Nanobody design against a DUF2277 domain-containing protein

The target is a DUF2277 domain-containing protein, and the sequence shown may cover just one domain of it. The site is a mostly helical surface with acidic, basic and small nonpolar side chains.

Target sequence: MCRNIKPLFNFDPPATDEEVRDAALQFVRKLSGTTKPSERNEAAFERAVDSIAACARELLDALETSQPPRNREEVAARARERSAMRFA

The binder is a 126-residue nanobody (VHH) that starts as: QVQLQESGGGLVMTGGSLRLSCAVSGRTSSPFAVAWFRQAPGKEREFVSGMQVISGRTYSADSVKDRFTISRDKTKNTVYLQMNSLKPEDTAVYYCAASTRFIGYSILDEDAYDYWGQGTQVTVSS

Computed backbone of the complex, before any changes:
């Protein structure tokens, strides 16, 4: 799993279409070994990203939890705090 | 490079039913989302019903939720809108729309769709 893909489940507001697609894009970049497809491969690359995003959205919508929704600012603040501790 | 062609519109009495069809052609890949919008005279175009194609999940405007059903026949690459219990306020031009890109919660937003049909008139008389 790529470390640049963050959890998207159980946020308020819910993960946006852009957030879901960005996660799928990072996954496809990792699998294909490329950041930007050649023109010849663009259609296949973009189809894969969009297809994976659609499946990911279905998963996120089907998951259930008793935990309260997370706050994006709180999660970001904790990530910055952890990073500062590791590099301090 | 996707082409959409609506059919099935016409004149119908209040309480009647119609089924609209939208033939999808021009690509070998299925769209990611399909939807019906409508525009009554003097009003802005509004969302009626939509489907996320991969999951099959459907969405409908509250005003039509229990009366209209979107469906899709994958083998014919055709999208349908079954309209029951029609009312005069359902009179409008109905448009089929499709997206070749991922659409999740933006399914209600007409700006999320990149392909549109020319529309078919539905008229509901008293």

All structures and binding outcomes here are computed, and none is measured. Numbering runs sequentially along each chain rather than following an antibody scheme. Each mutant is made from, and compared with, the current lead, which at first is the starting design.

Our calculations indicate that S29G/S30L/I54V disfavors complex formation. In the current lead, CDR1 residue S29 grazes target R47, S30 makes a backbone hydrogen bond with the same arginine, and I54 in CDR2 lightly touches target S51 and A54. The mutant cannot be placed reliably on the target, and the loss cannot be assigned to any one mutation.

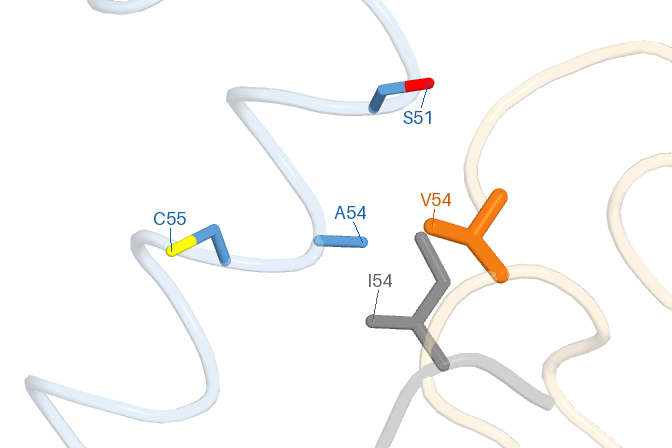
I54V beside target S51, A54 and C55, with the old side chain in gray, the new one in orange and target residues in blue. Dashes in these pictures mark polar contacts in a single prediction; a bond that most other predictions lack is treated as absent in the text.

With Y105S introduced, the predicted affinity falls. Y105 in CDR3 lies against target P14, R57 and D61, hydrogen bonds to D61 and makes a backbone hydrogen bond with target D17. No dependable pose emerges for the mutant, but serine is probably too short to span the surface the ring covers.

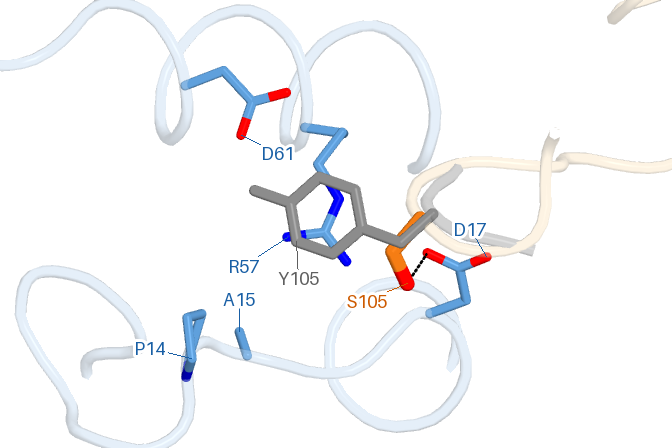
Y105S with target P14, A15, D17, R57 and D61.

Looking at Q52R, the computed binding verdict is favorable. Q52 in CDR2 has no stable contact with the target, whereas arginine forms salt bridges with target E58 and D61. Nearby, binder S55 gains a hydrogen bond to E58, and binder R57 moves its salt bridge from D61 to E58. Pairing a long, positive side chain with two carboxylates appears to outweigh the cost of approaching the target's own R57. This mutant becomes the current lead.

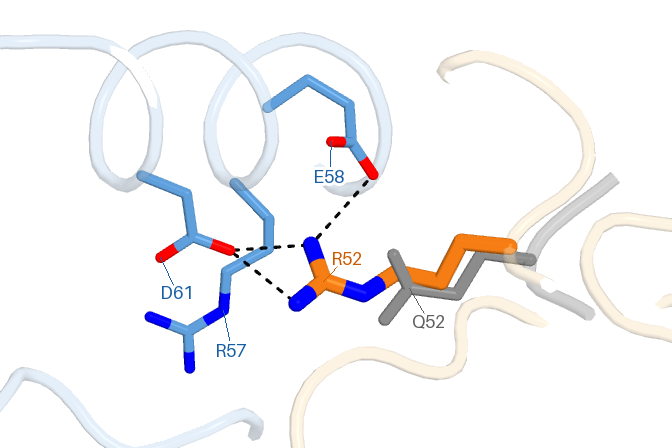
Q52R with target R57, E58 and D61.

Our calculations indicate that R52D strongly disfavors complex formation. The mutation removes the arginine that bridges target E58 and D61, and the binder no longer settles into a clear pose. Aspartate is short and negative, so it probably repels both former partners.

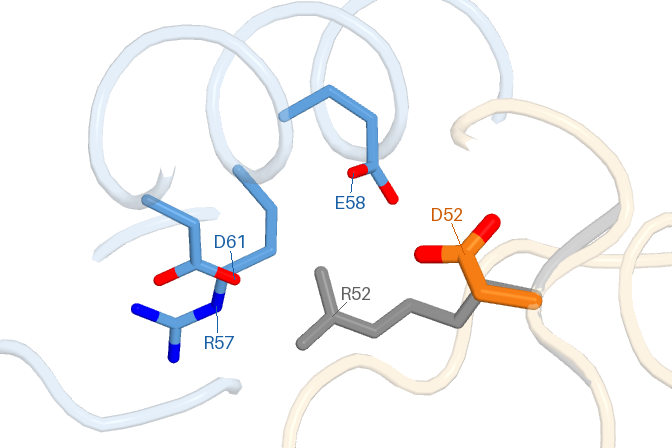
R52D laid onto the earlier design's pose, with target R57, E58 and D61.

With R52E/Y59A/R101Y introduced, the predicted affinity drops sharply. In the current lead, R52 pairs with target E58 and D61, Y59 in CDR2 just brushes D61, and R101 in CDR3 forms salt bridges with target E46 and D50. The mutant has no reliable pose. Losing an arginine at each acidic patch is a plausible cause, although the three effects cannot be separated here.

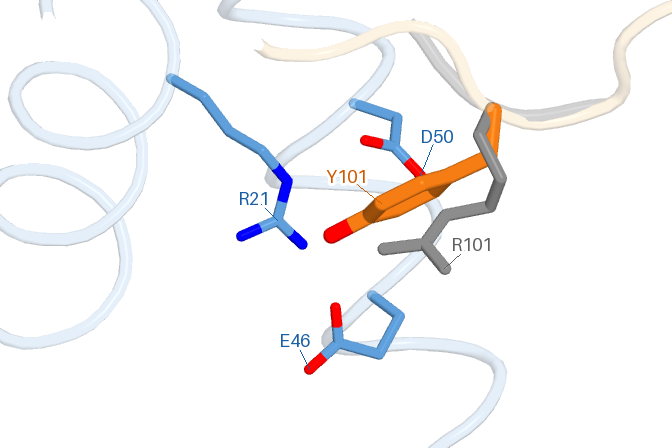
R101Y laid onto the earlier design's pose, with target R21, E46 and D50.

For F102W, the predicted binding verdict is favorable. F102 in CDR3 sits among target D17, V20, D50, A53, A54 and R57. Tryptophan keeps all of these neighbors and adds target R21, and the backbone hydrogen bond at this position shifts from D50 to R21. Binder Y105 gains a hydrogen bond to target R57, while binder G104 and S106 lose theirs to D17. The larger ring probably fills the space between the helices more fully, making up for those losses. The current lead now carries Q52R/F102W.

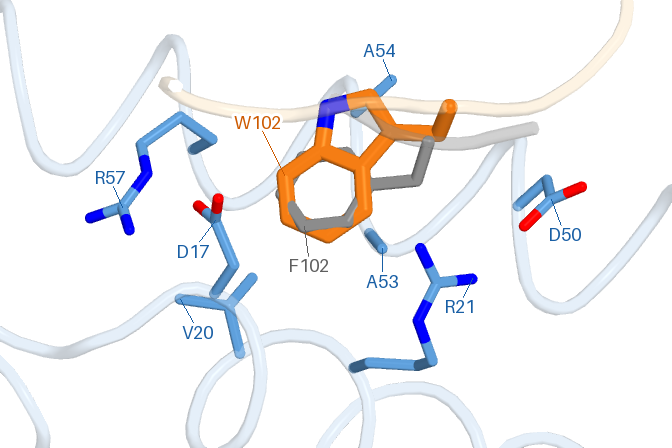
F102W among target D17, V20, R21, D50, A53, A54 and R57.

The calculations show Y105T strongly disfavoring the complex. The tyrosine rests against target R57 and D61 and hydrogen bonds to both. Threonine keeps the backbone hydrogen bond with target D17 and adds packing and another hydrogen bond there, but reaches neither R57 nor D61. Binder F32 also loses contact with target A54, and binder R52 loses its salt bridge to target E58. Extra contact with D17 seems a poor exchange for the reach of the ring.

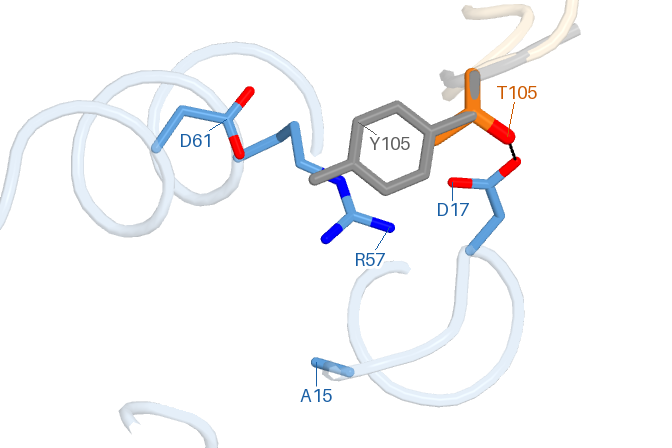
Y105T with target A15, D17, R57 and D61.

With S55D in place, the modelled affinity falls steeply. S55 in CDR2 sits against target E58 and hydrogen bonds to it. The mutant gives no trustworthy pose, but replacing a hydroxyl with a carboxylate beside a glutamate would be expected to turn attraction into repulsion.

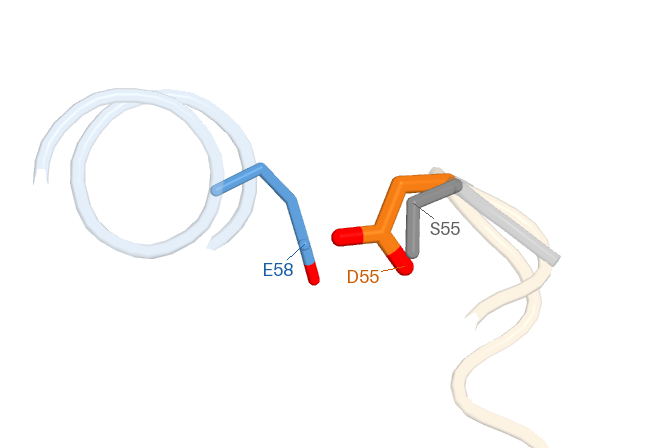
S55D laid onto the earlier design's pose, with target E58.

Looking at R101Y alone, the computed verdict is strongly unfavorable. Binder R101 lies along target E46 and D50 and forms salt bridges with both, despite the positive charge of target R21 nearby. With tyrosine, the binder cannot be placed with confidence. This mutation is thus damaging even without R52E and Y59A, probably because a neutral ring cannot replace the charge pairing.

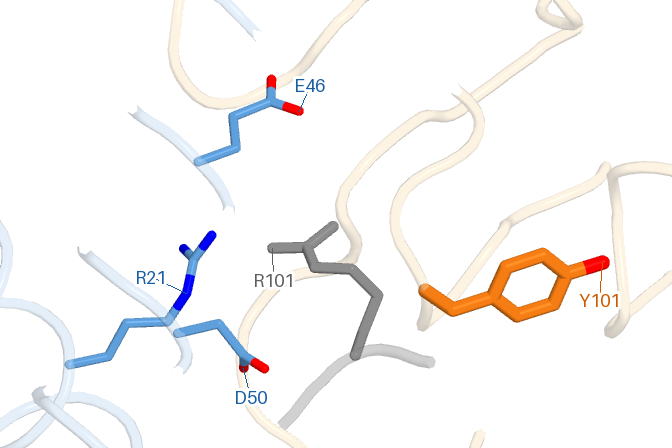
R101Y with target R21, E46 and D50.

Our calculations indicate that F32L/R57I/S106Y weighs heavily against complex formation. In the current lead, F32 in CDR1 covers target D50, S51 and A54, binder R57 in CDR2 pairs with target E58, and S106 in CDR3 skims target D17. No clear pose is found for the mutant. The lost ring, the lost charge and the added bulk could each contribute.

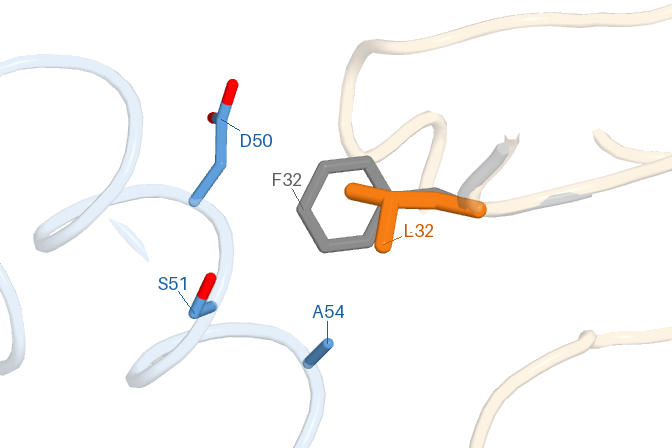
F32L laid onto the earlier design's pose, with target D50, S51 and A54.

With S30D/I54L/L108P introduced, the predicted affinity rises. Binder S30 has no lasting contact in the current lead, while D30 makes a backbone hydrogen bond with target R47, whose charge may also suit an aspartate. Binder I54 rests on target C55, and leucine, which branches farther from the backbone, extends that contact to target A54 and E58. Position 108 in CDR3 has no steady contact before or after. The changes at 30 and 54 offer plausible explanations, but no mutation is tested alone. All three join Q52R/F102W in the current lead.

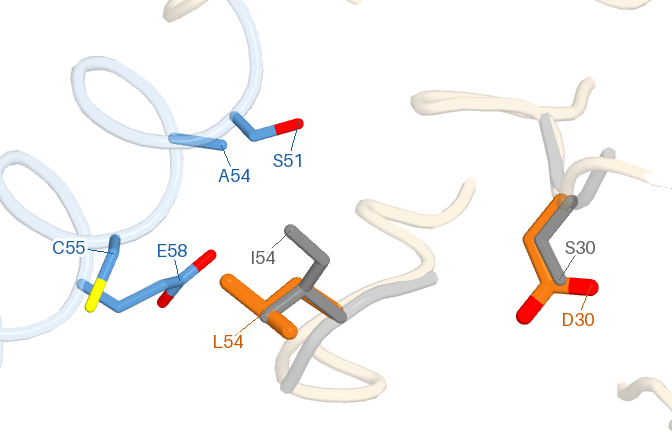
I54L and S30D, with target S51, A54, C55 and E58.

For W102S, the predicted binding verdict is strongly unfavorable. The tryptophan touches target D17, V20 and R21 on one helix and D50, A53, A54 and R57 on another. Serine would presumably leave most of that space empty, and the mutant has no convincing pose.

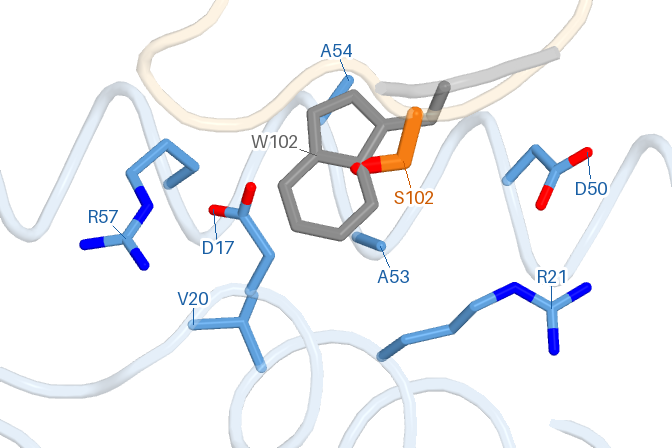
W102S among target D17, V20, R21, D50, A53, A54 and R57.

The calculations indicate that Y105D disfavors complex formation. Aspartate retains the backbone hydrogen bond with target D17 but brings a like charge close to it, and gives up the tyrosine's packing and hydrogen bonds with target R57 and D61. The salt bridge from binder R57 to target E58 also disappears. As with serine and threonine, the missing ring is the likely problem, and repulsion may add to it here.

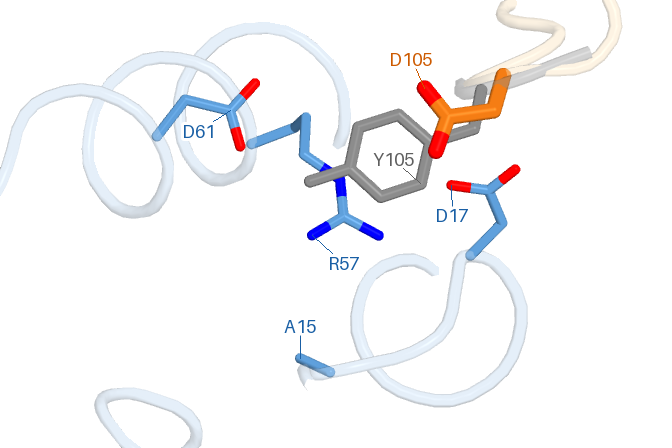
Y105D with target A15, D17, R57 and D61.

With F32H introduced, the computed affinity falls a long way. Binder F32 lies across target R47, D50, S51 and A54 in the current lead, and the mutant yields no reliable pose. Histidine is also aromatic, but it is smaller and more polar, which suggests that this stretch of helix prefers a broad, nonpolar ring.

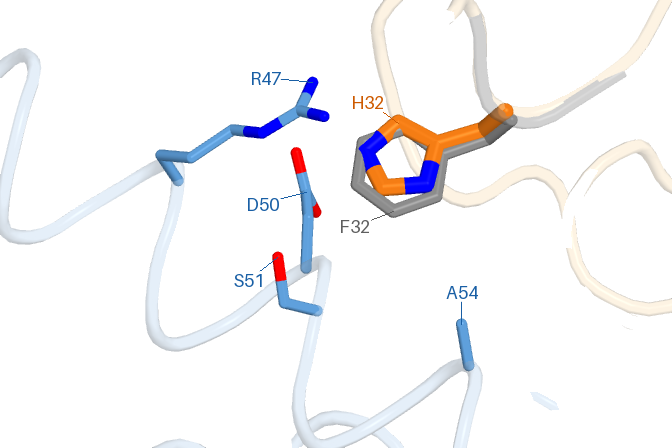
F32H laid onto the earlier design's pose, with target R47, D50, S51 and A54.

Looking at D30E/L54I/R101N, the modelled verdict is strongly unfavorable. In the current lead, D30 has a backbone hydrogen bond with target R47, L54 covers target A54, C55 and E58, and R101 bridges target E46 and D50. The mutant's placement is uncertain. Losing the arginine's salt bridges would fit the R101Y result, but the other two mutations may share the blame.

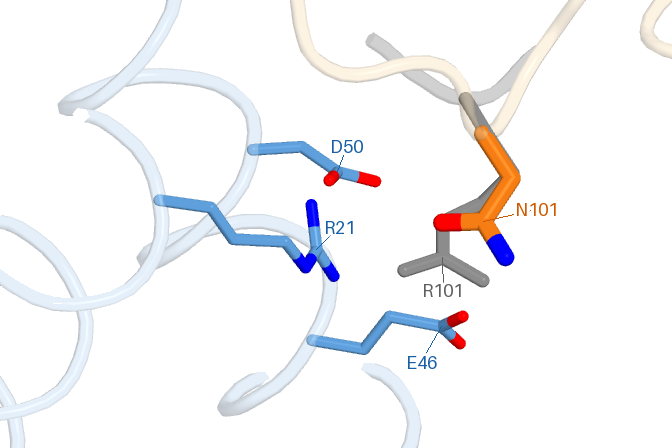
R101N laid onto the earlier design's pose, with target R21, E46 and D50.

Our calculations indicate that S106T disfavors the complex. Binder S106 only grazes target D17, whereas threonine makes both backbone and side-chain hydrogen bonds with it. These contacts do not explain the result.

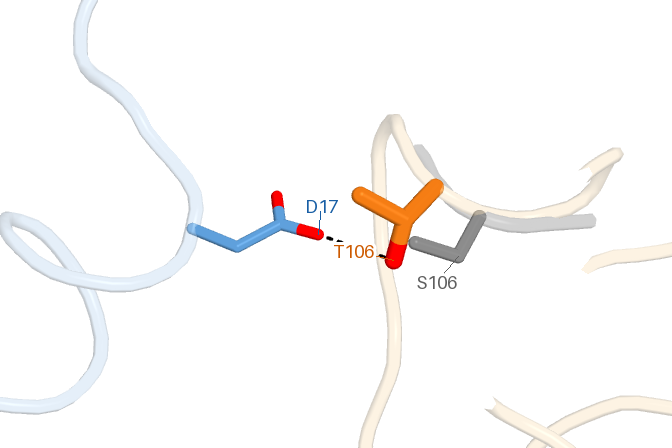
S106T with target D17.

With R27T/S29M/Y105G introduced, the predicted affinity falls. Position 27 in CDR1 has no stable target contact with either side chain, and M29 leans on target R47, which serine hardly reaches. G105 keeps the backbone hydrogen bond with target D17 but loses the contacts with target R57 and D61. The decline fits the other replacements of Y105, although this mutant does not isolate that mutation.

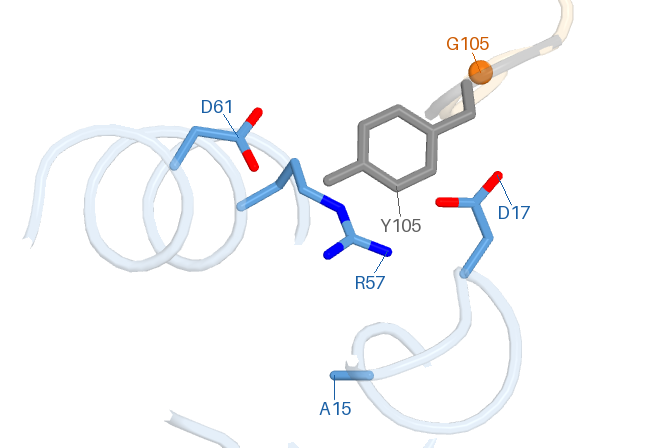
Y105G with target A15, D17, R57 and D61.

The best design overall carries S30D/Q52R/I54L/F102W/L108P. It is predicted to bind far better than the starting design, and its interface is modelled with moderate confidence.

Final sequence: QVQLQESGGGLVMTGGSLRLSCAVSGRTSDPFAVAWFRQAPGKEREFVSGMRVLSGRTYSADSVKDRFTISRDKTKNTVYLQMNSLKPEDTAVYYCAASTRWIGYSIPDEDAYDYWGQGTQVTVSS

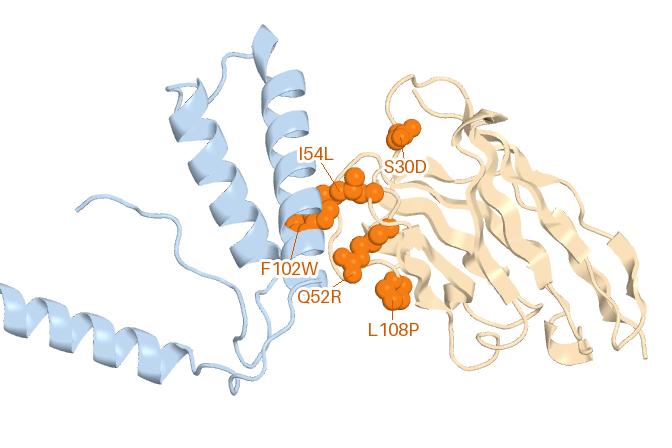
The final complex, with the target in pale blue, the binder in pale orange and the side chains that differ from the start as orange spheres.

The predictions favor a binder that meets the target's two acidic patches with arginines: R52 against target E58 and D61, supported by binder R57 at E58, and R101 against target E46 and D50. They also favor large aromatic side chains, with tryptophan at 102 between the helices, tyrosine at 105 reaching target R57 and D61, and phenylalanine at 32 over target R47, D50, S51 and A54. A small hydrogen-bonding serine suits position 55. Aspartate at 30 and leucine at 54 are supported only in combination with each other and with proline at 108.

The predictions argue against acidic residues at binder positions 52 and 55, against removing the charge at 101, and against smaller side chains at 32, 102 or 105. Extra hydrogen bonds to target D17 are a poor guide, since Y105T and S106T both add them and are predicted to bind less well.